The target was a MarR family transcriptional regulator from Burkholderiales: MTTQPEKNSAYLKFLNLVKALREMPTFPVMDATEERLLHHLESAWMAGKQVTVLEAMQLDAETSPATVHRRLKTLRKKGLITLTVDESDNRVKYVSATALATEYFAQLNNALIAATKGT

The starting antibody Fv, numbered sequentially along each chain, was: VH: EVQLVESGGGLVQPGGSLRLSCVASGLTSGIYYMSWVRQAPGKGLEWVSAILIVLGITYYSDSVKGRFTISRDSSMNTLYLQMDSLRVEDTAVYFCARSIPAELRKGRGGMAALEYWGQGTLVTVSS VL: QSVVTQPPSVSAAPGQKVTISCSGGSFGSSIGAVSWYQQLPGTAPKLLIYDNSSRPSGIPDRFSGSKSGTSATLDITGLQTGDEADYYCGTLDRSRAAVVFGGGTKLTVL

Predicted complex (target, then binder):
Amino acid sequence: MTTQPEKNSAYLKFLNLVKALREMPTFPVMDATEERLLHHLESAWMAGKQVTVLEAMQLDAETSPATVHRRLKTLRKKGLITLTVDESDNRVKYVSATALATEYFAQLNNALIAATKGT
Amino acid sequence: EVQLVESGGGLVQPGGSLRLSCVASGLTSGIYYMSWVRQAPGKGLEWVSAILIVLGITYYSDSVKGRFTISRDSSMNTLYLQMDSLRVEDTAVYFCARSIPAELRKGRGGMAALEYWGQGTLVTVSS
Amino acid sequence: QSVVTQPPSVSAAPGQKVTISCSGGSFGSSIGAVSWYQQLPGTAPKLLIYDNSSRPSGIPDRFSGSKSGTSATLDITGLQTGDEADYYCGTLDRSRAAVVFGGGTKLTVL
């Protein structure tokens, strides 16, 4: 049997680790649009940005703002984001990660680290 | 060829502690859970705890949460169950089991798909 | 308290078919996969079915599983005296992050 390159073995291990994570009872269940939106939010948050709801609606160029707004609502219902009202303007709301979202990204990162350790 | 062998069962007083071990041999590679499942004499199966071996993520039934700790050694060939604050209702045969690997599964619920089982070790909690 | 219900017993003659049911309120969503186990007297459980209908290697096709709505079934055809055992279903209860087994069904082959 031919051996696969080290890079391909780590990638396949990562894919299977993510598959195992998605089977976990505590792993959030999201559709593709929700997950893509959450990943865009994470990128903005990790860059140090406070993201308003209006800004979030523009993060995914391939999805209409109306669809993004509906997915913000479902992400909130699923406990993945919260909204906080701006102290000086009640009409401005910021999107923040919850502990559940933080754990979701931590689990993906840990799977990547585990996959790249030579086994 | 896969074999799971439990040990560490015995008689212990309520409030006492006991550590179970499960030594695995013949295992193939894969991404799987290891689990403890218990069966009180004359009763059905009760799931106790599971660990996703590669990532070390653990789950516990409500009946044991805070009292039992599942772990594995660095080689990942030995599974442990540390049982503290034991109660009479913890009396059971304790089985070690391994899930179907994620590579072979299509659905969610890999913790509930336990492919290989040990013979069990008896824990008796009695004063 | 998980509510996964199985009939306490079923019986049939050699060569016949038997159906064992498994049901519950938190059970049967599209995200909950069902496994079935055989436990012969004095032995550890043996996996018969996983992912609702998949058989592990070495399990004959006279054992089959299915799931519909809030219910799952295990069918055993061509009954043999060696099939006399306790049978358990198991599934993931996502709300509790826990595996739940049914209470078990004793199969008697008459």

None of these binders was made or assayed, and every structure and binding effect is a prediction.

What happened to predicted binding with I to V at heavy-chain position 57 was that it stayed put. This CDR-H2 isoleucine had rested against target M24, whereas valine, one carbon shorter, only grazed target L21, M24 and Q107. The looser fit apparently cost little, and the starting design remained the incumbent, the best so far.

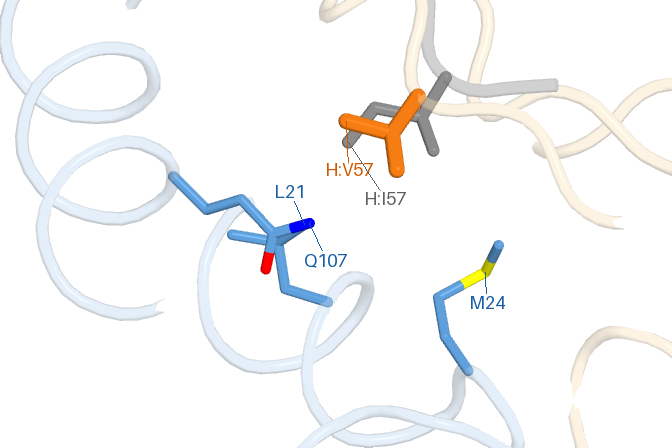
I to V at heavy-chain position 57 near target L21, M24 and Q107, with the old side chain gray, the new one orange and target residues blue. These views use one predicted model apiece and draw its polar contacts as dashes; the text counts only contacts that most of the models share.

Under I to S at heavy-chain position 31, I to V at heavy-chain 57 and R to S at light-chain 94, predicted affinity held steady. Heavy-chain S31 kept the isoleucine's contact with target N16 and L17 and added hydrogen bonds to their backbone. Heavy-chain V57 left target M24, and light-chain S94 lost the arginine's bonds to the backbone of target M24 and F27. Gains and losses may have cancelled, and the incumbent stayed.

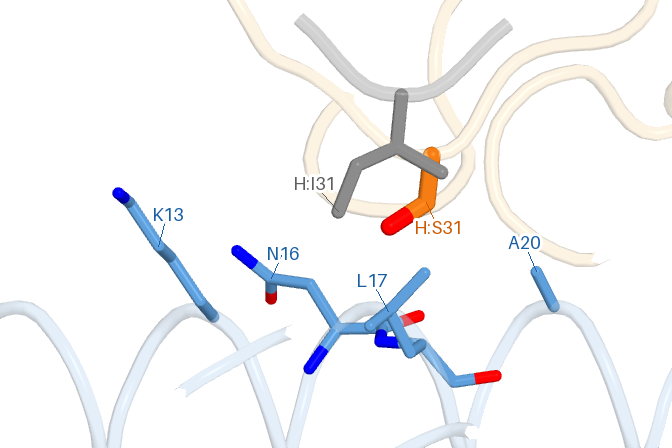
I to S at heavy-chain position 31, with target N16 and L17.

G to N at heavy-chain position 109 was predicted to be affinity-neutral. Neither residue at this CDR-H3 position made lasting contact with the target, so the added amide had no evident partner. The mutation was not kept.

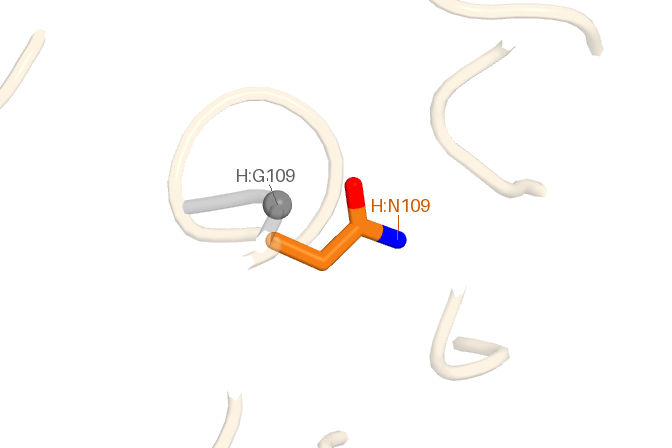
G to N at heavy-chain position 109, with no target residue near enough to draw.

For the mutant with I to L at heavy-chain position 31, predicted affinity declined. Isoleucine had lain against target N16 and L17, but with leucine the complex could not be modelled reliably. The two are isomers that branch at different carbons, so this CDR-H1 site probably responded to shape more than to hydrophobicity.

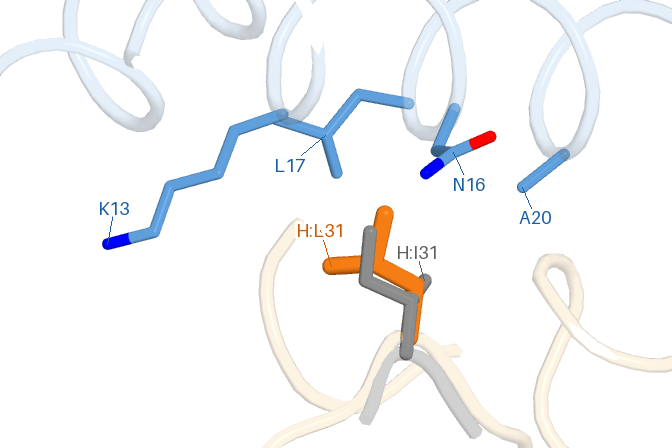
I to L at heavy-chain position 31, with target K13, N16, L17 and A20.

With heavy-chain I to Y at position 31, V to D at 54 and R to A at 105, predicted binding went down. No dependable binding geometry emerged. The mutations put a bulky ring near target N16, replaced a hydrophobic contact on target L17 with a charge, and removed a salt bridge to target E23. Their separate costs were unknown, and none was kept.

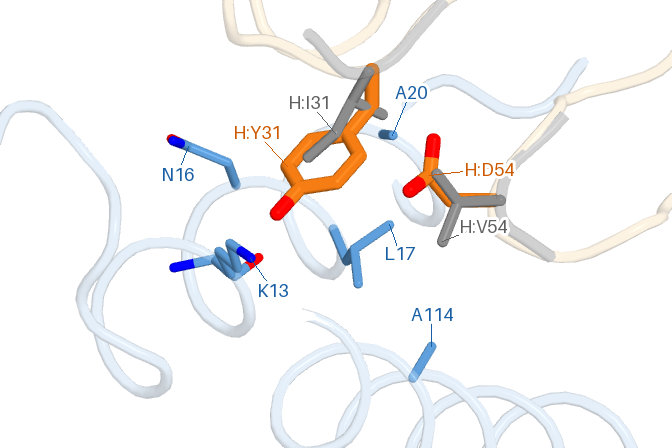
Heavy-chain I to Y at position 31 and V to D at 54, with target N16, L17 and A20.

Under heavy-chain G to S at position 30, I to V at 57 and R to T at 105, computed affinity was about level with the incumbent's, which stayed. Heavy-chain S30, like the glycine, made no lasting contact, and V57 still met target M24. Heavy-chain T105 lost the salt bridge to target E23 but kept the hydrogen bond to target K19, which used the binder's backbone. The salt bridge therefore looked dispensable.

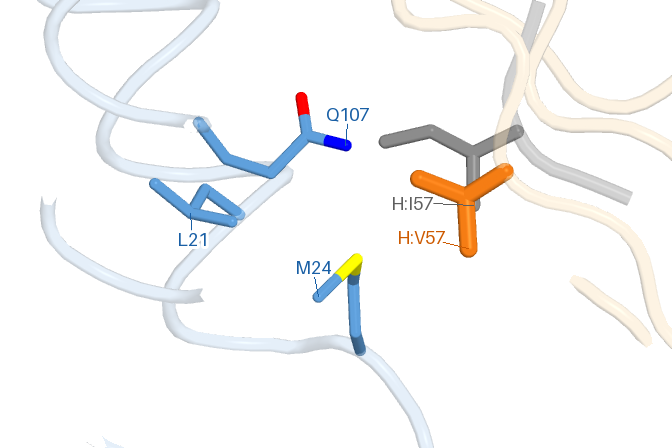
I to V at heavy-chain position 57, with target L21, M24 and Q107.

Heavy-chain L to R at position 52, I to V at 57 and R to E at 108 were together predicted to be strongly affinity-reducing. The mutant could not be placed with confidence and was dropped. Heavy-chain L52 had covered target A20, a small nonpolar surface ill suited to a long, charged side chain. Heavy-chain R108 had touched target V29 and bonded to the backbone of target R22, and glutamate cannot donate such a bond. Either change could have been responsible.

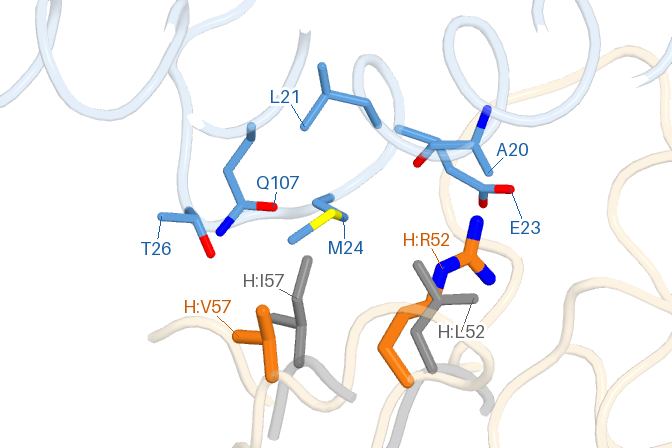
Heavy-chain L to R at position 52 and I to V at 57, with target A20, E23 and M24.

For the mutant with L to F at light-chain position 92, predicted affinity improved. This CDR-L3 leucine had contacted target P25, whereas phenylalanine lay against target E23. Light-chain R94 and the backbone of heavy-chain G109 also engaged that glutamate, while heavy-chain Y59 lost its packing against target P25 and T26. The gain plausibly came from this regrouping, and the mutant became the incumbent.

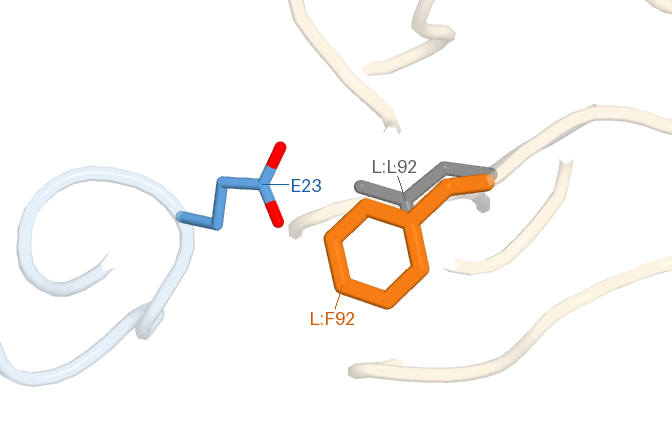
L to F at light-chain position 92 beside target E23, with the old binder superimposed on the new complex.

With G to S at heavy-chain position 30, F to L at light-chain 92 and R to S at light-chain 94, predicted binding stayed about the same. Heavy-chain S30 found no partner, light-chain L92 only skimmed target E23 and P25, and S94 gave up the arginine's bonds to the target backbone. Heavy-chain Y33 gained contacts with target A20 and M24, perhaps compensating. The incumbent was retained.

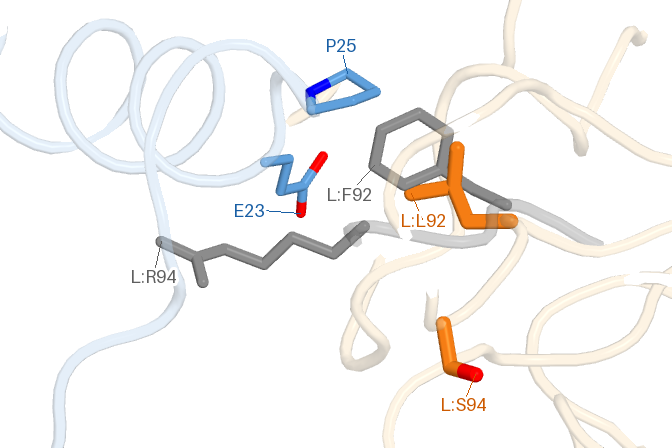
Light-chain R to S at position 94 and F to L at 92 near target E23 and P25, with the old binder superimposed on the new complex.

Under I to V at heavy-chain position 57, now alongside light-chain F92, predicted affinity went down. Valine met target M24 just as isoleucine had, and the contacts did not explain the decline. A mutation that had been neutral in the starting design was thus rejected in this background.

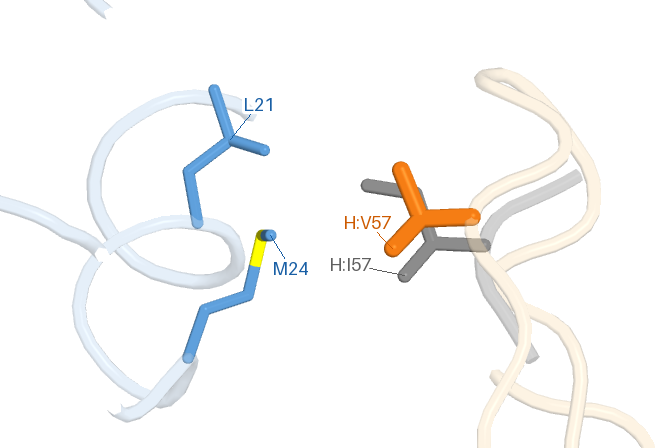
I to V at heavy-chain position 57, with target L21 and M24.

The prediction for heavy-chain Y to F at position 33, Y to R at 59 and G to R at 110 was a large loss of affinity. The modelled complex was too uncertain to interpret. In the incumbent, heavy-chain Y33 and the backbone of G110 had hydrogen-bonded to target E23, while Y59 had brushed target E23 and M24. Phenylalanine lacked the hydroxyl, and the arginines may have crowded the site despite their complementary charge.

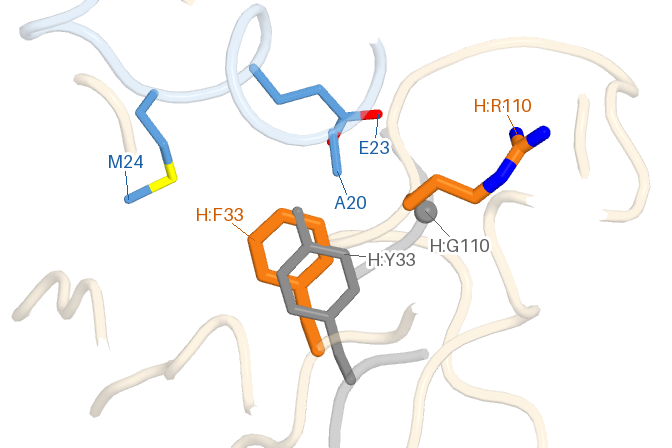
Heavy-chain Y to F at position 33 and G to R at 110, with target A20, E23 and M24.

For the mutant with Y to N at heavy-chain position 33, computed affinity held steady. Asparagine lost the hydrogen bond to target E23 and scarcely reached target M24, while heavy-chain L52 gained contact with target M24, and L55 with target N110 and A111. The tyrosine's bond seemed replaceable by packing elsewhere, but the incumbent stayed.

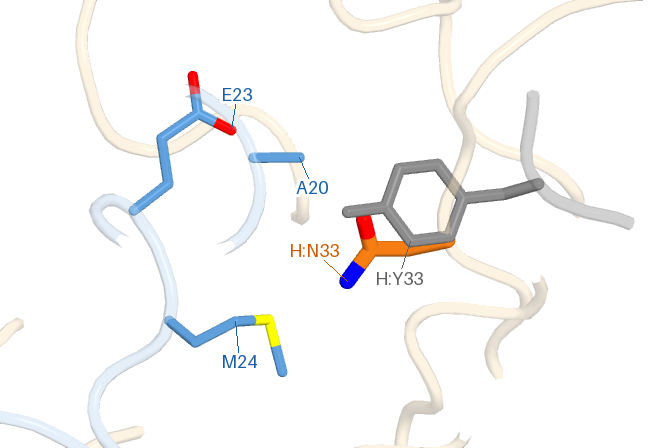
Y to N at heavy-chain position 33, with target A20, E23 and M24.

With heavy-chain I to L at position 31, Y to T at 33 and G to F at 109, predicted binding fell sharply. No trustworthy arrangement was found. Leucine at 31 had already been unfavorable alone, and the other mutations altered residues that had hydrogen-bonded to target E23. The new ring at 109 may have lacked room, though its share was not isolated.

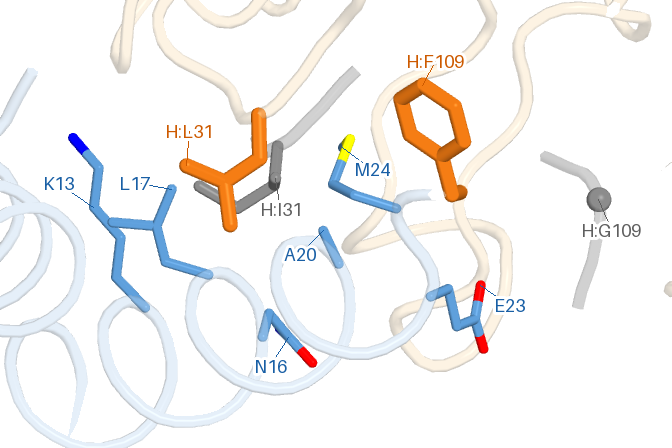
Heavy-chain I to L at position 31 and G to F at 109, with target N16, L17 and E23.

Under heavy-chain I to T at position 57, G to P at 109 and G to H at 110, predicted affinity dropped steeply. Again the docking was unreliable. Heavy-chain I57 had contacted target M24, and both glycines had bonded to target E23 through their backbone. Proline has no amide hydrogen to donate and stiffens a loop, making it a plausible but unproven cause. The incumbent stood.

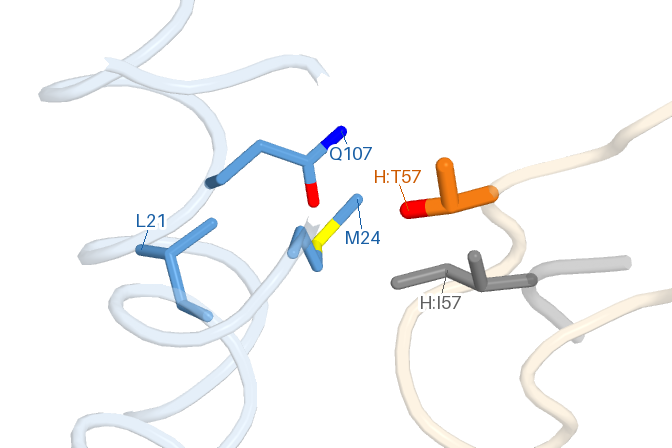
I to T at heavy-chain position 57, with target L21, M24 and Q107.

L to I at heavy-chain position 55, F to Y at light-chain 92 and R to S at light-chain 94 were jointly predicted to be strongly affinity-reducing. Heavy-chain I55 kept target L17 and L21 and added A111, and light-chain Y92 added a bond to the backbone of target E23. Light-chain S94 lost the arginine's hydrogen bonds, but that had been tolerated before. The contacts did not account for so large a drop, and the mutant was discarded.

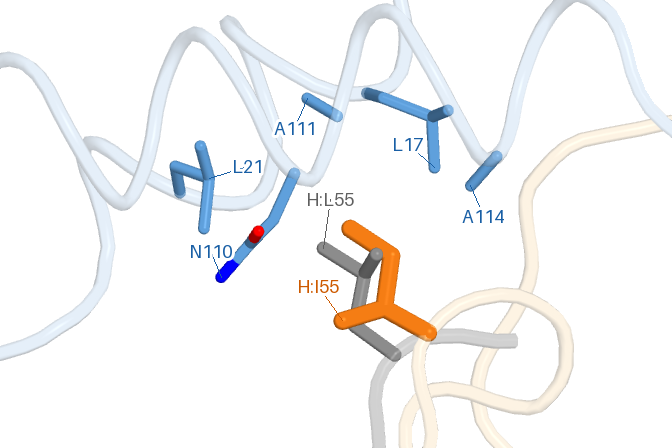
L to I at heavy-chain position 55, with target L17, L21 and A111.

For the mutant with heavy-chain G to S at position 30, I to S at 31 and R to T at 105, predicted affinity improved. The binder shifted on the target. Heavy-chain S30 came within reach of target K13 and L17, S31 hydrogen-bonded to the backbone of target N16 and L17, and T105 preserved the backbone bond to target K19. Heavy-chain L55 traded target L17 for N110 and A111. Small polar side chains may have allowed a better seating, although no single mutation could be credited. All three entered the new incumbent.

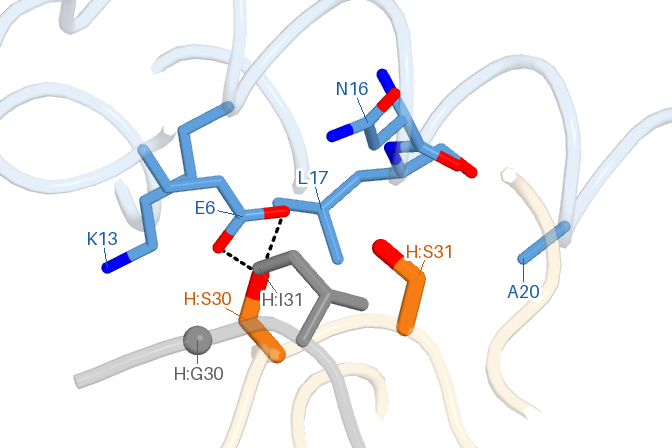
Heavy-chain I to S at position 31 and G to S at 30, with target K13, N16 and L17.

With I to T at heavy-chain position 57, F to L at light-chain 92 and R to S at light-chain 94, predicted binding went up. Heavy-chain I57 had been touching target M24 and Q107. Threonine, also branched, kept the former contact and hydrogen-bonded to the glutamine, which may suit this partly polar site. Light-chain L92 kept target P25 but not T26, and S94 lost a bond to the backbone of target P25. The gain belonged to the set, and all three were carried forward.

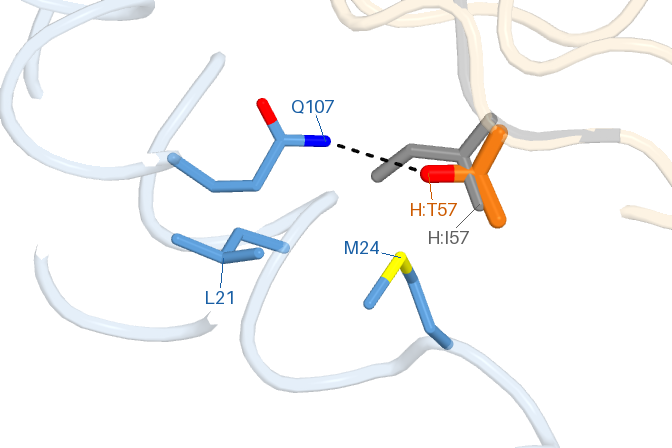
I to T at heavy-chain position 57, with target L21, M24 and Q107.

That mutant was the best overall, predicted to bind far better than the starting design. It carried heavy-chain S30, S31, T57 and T105 and light-chain S94, with light-chain 92 back at leucine: VH: EVQLVESGGGLVQPGGSLRLSCVASGLTSSSYYMSWVRQAPGKGLEWVSAILIVLGTTYYSDSVKGRFTISRDSSMNTLYLQMDSLRVEDTAVYFCARSIPAELTKGRGGMAALEYWGQGTLVTVSS VL: QSVVTQPPSVSAAPGQKVTISCSGGSFGSSIGAVSWYQQLPGTAPKLLIYDNSSRPSGIPDRFSGSKSGTSATLDITGLQTGDEADYYCGTLDSSRAAVVFGGGTKLTVL

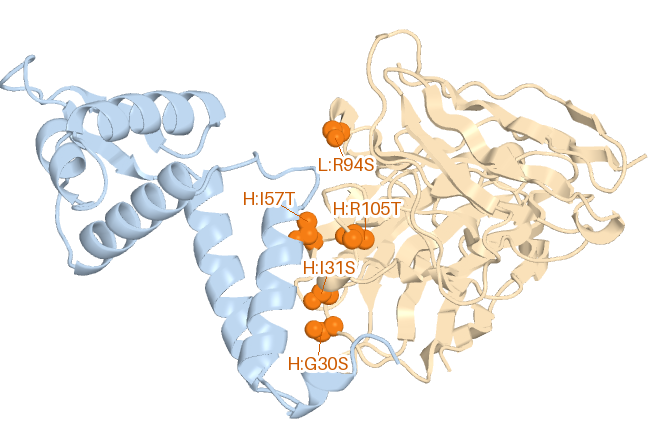
The whole final complex, with the target pale blue, the binder pale orange and side chains differing from the start as orange spheres.

Against this target, the predictions favored a hydrophobic center edged with small hydrogen-bonding residues. Heavy-chain L52, V54 and L55 covered target L17, A20, L21, M24 and A111. Target P25 was enclosed by heavy-chain Y59 and M111 and light-chain L92 and A97, while heavy-chain R108 bonded to the target backbone at R22, M24, F27 and P28. At the edges, the favored combination had serine at heavy-chain 30 for target E6, serine at 31 for the backbone of target N16 and L17, and threonine at 57 for target Q107. Target K19 was held by the backbone of heavy-chain 102 and 105, and arginine was unnecessary at heavy-chain 105 or light-chain 94.

The predictions disfavored leucine at heavy-chain 31 and, in one background, valine at 57. With less certainty, since these mutations came only in groups, they argued against charges at heavy-chain 52 or 54, a charge reversal at 108, and bulky or rigid replacements for the glycines at 109 and 110.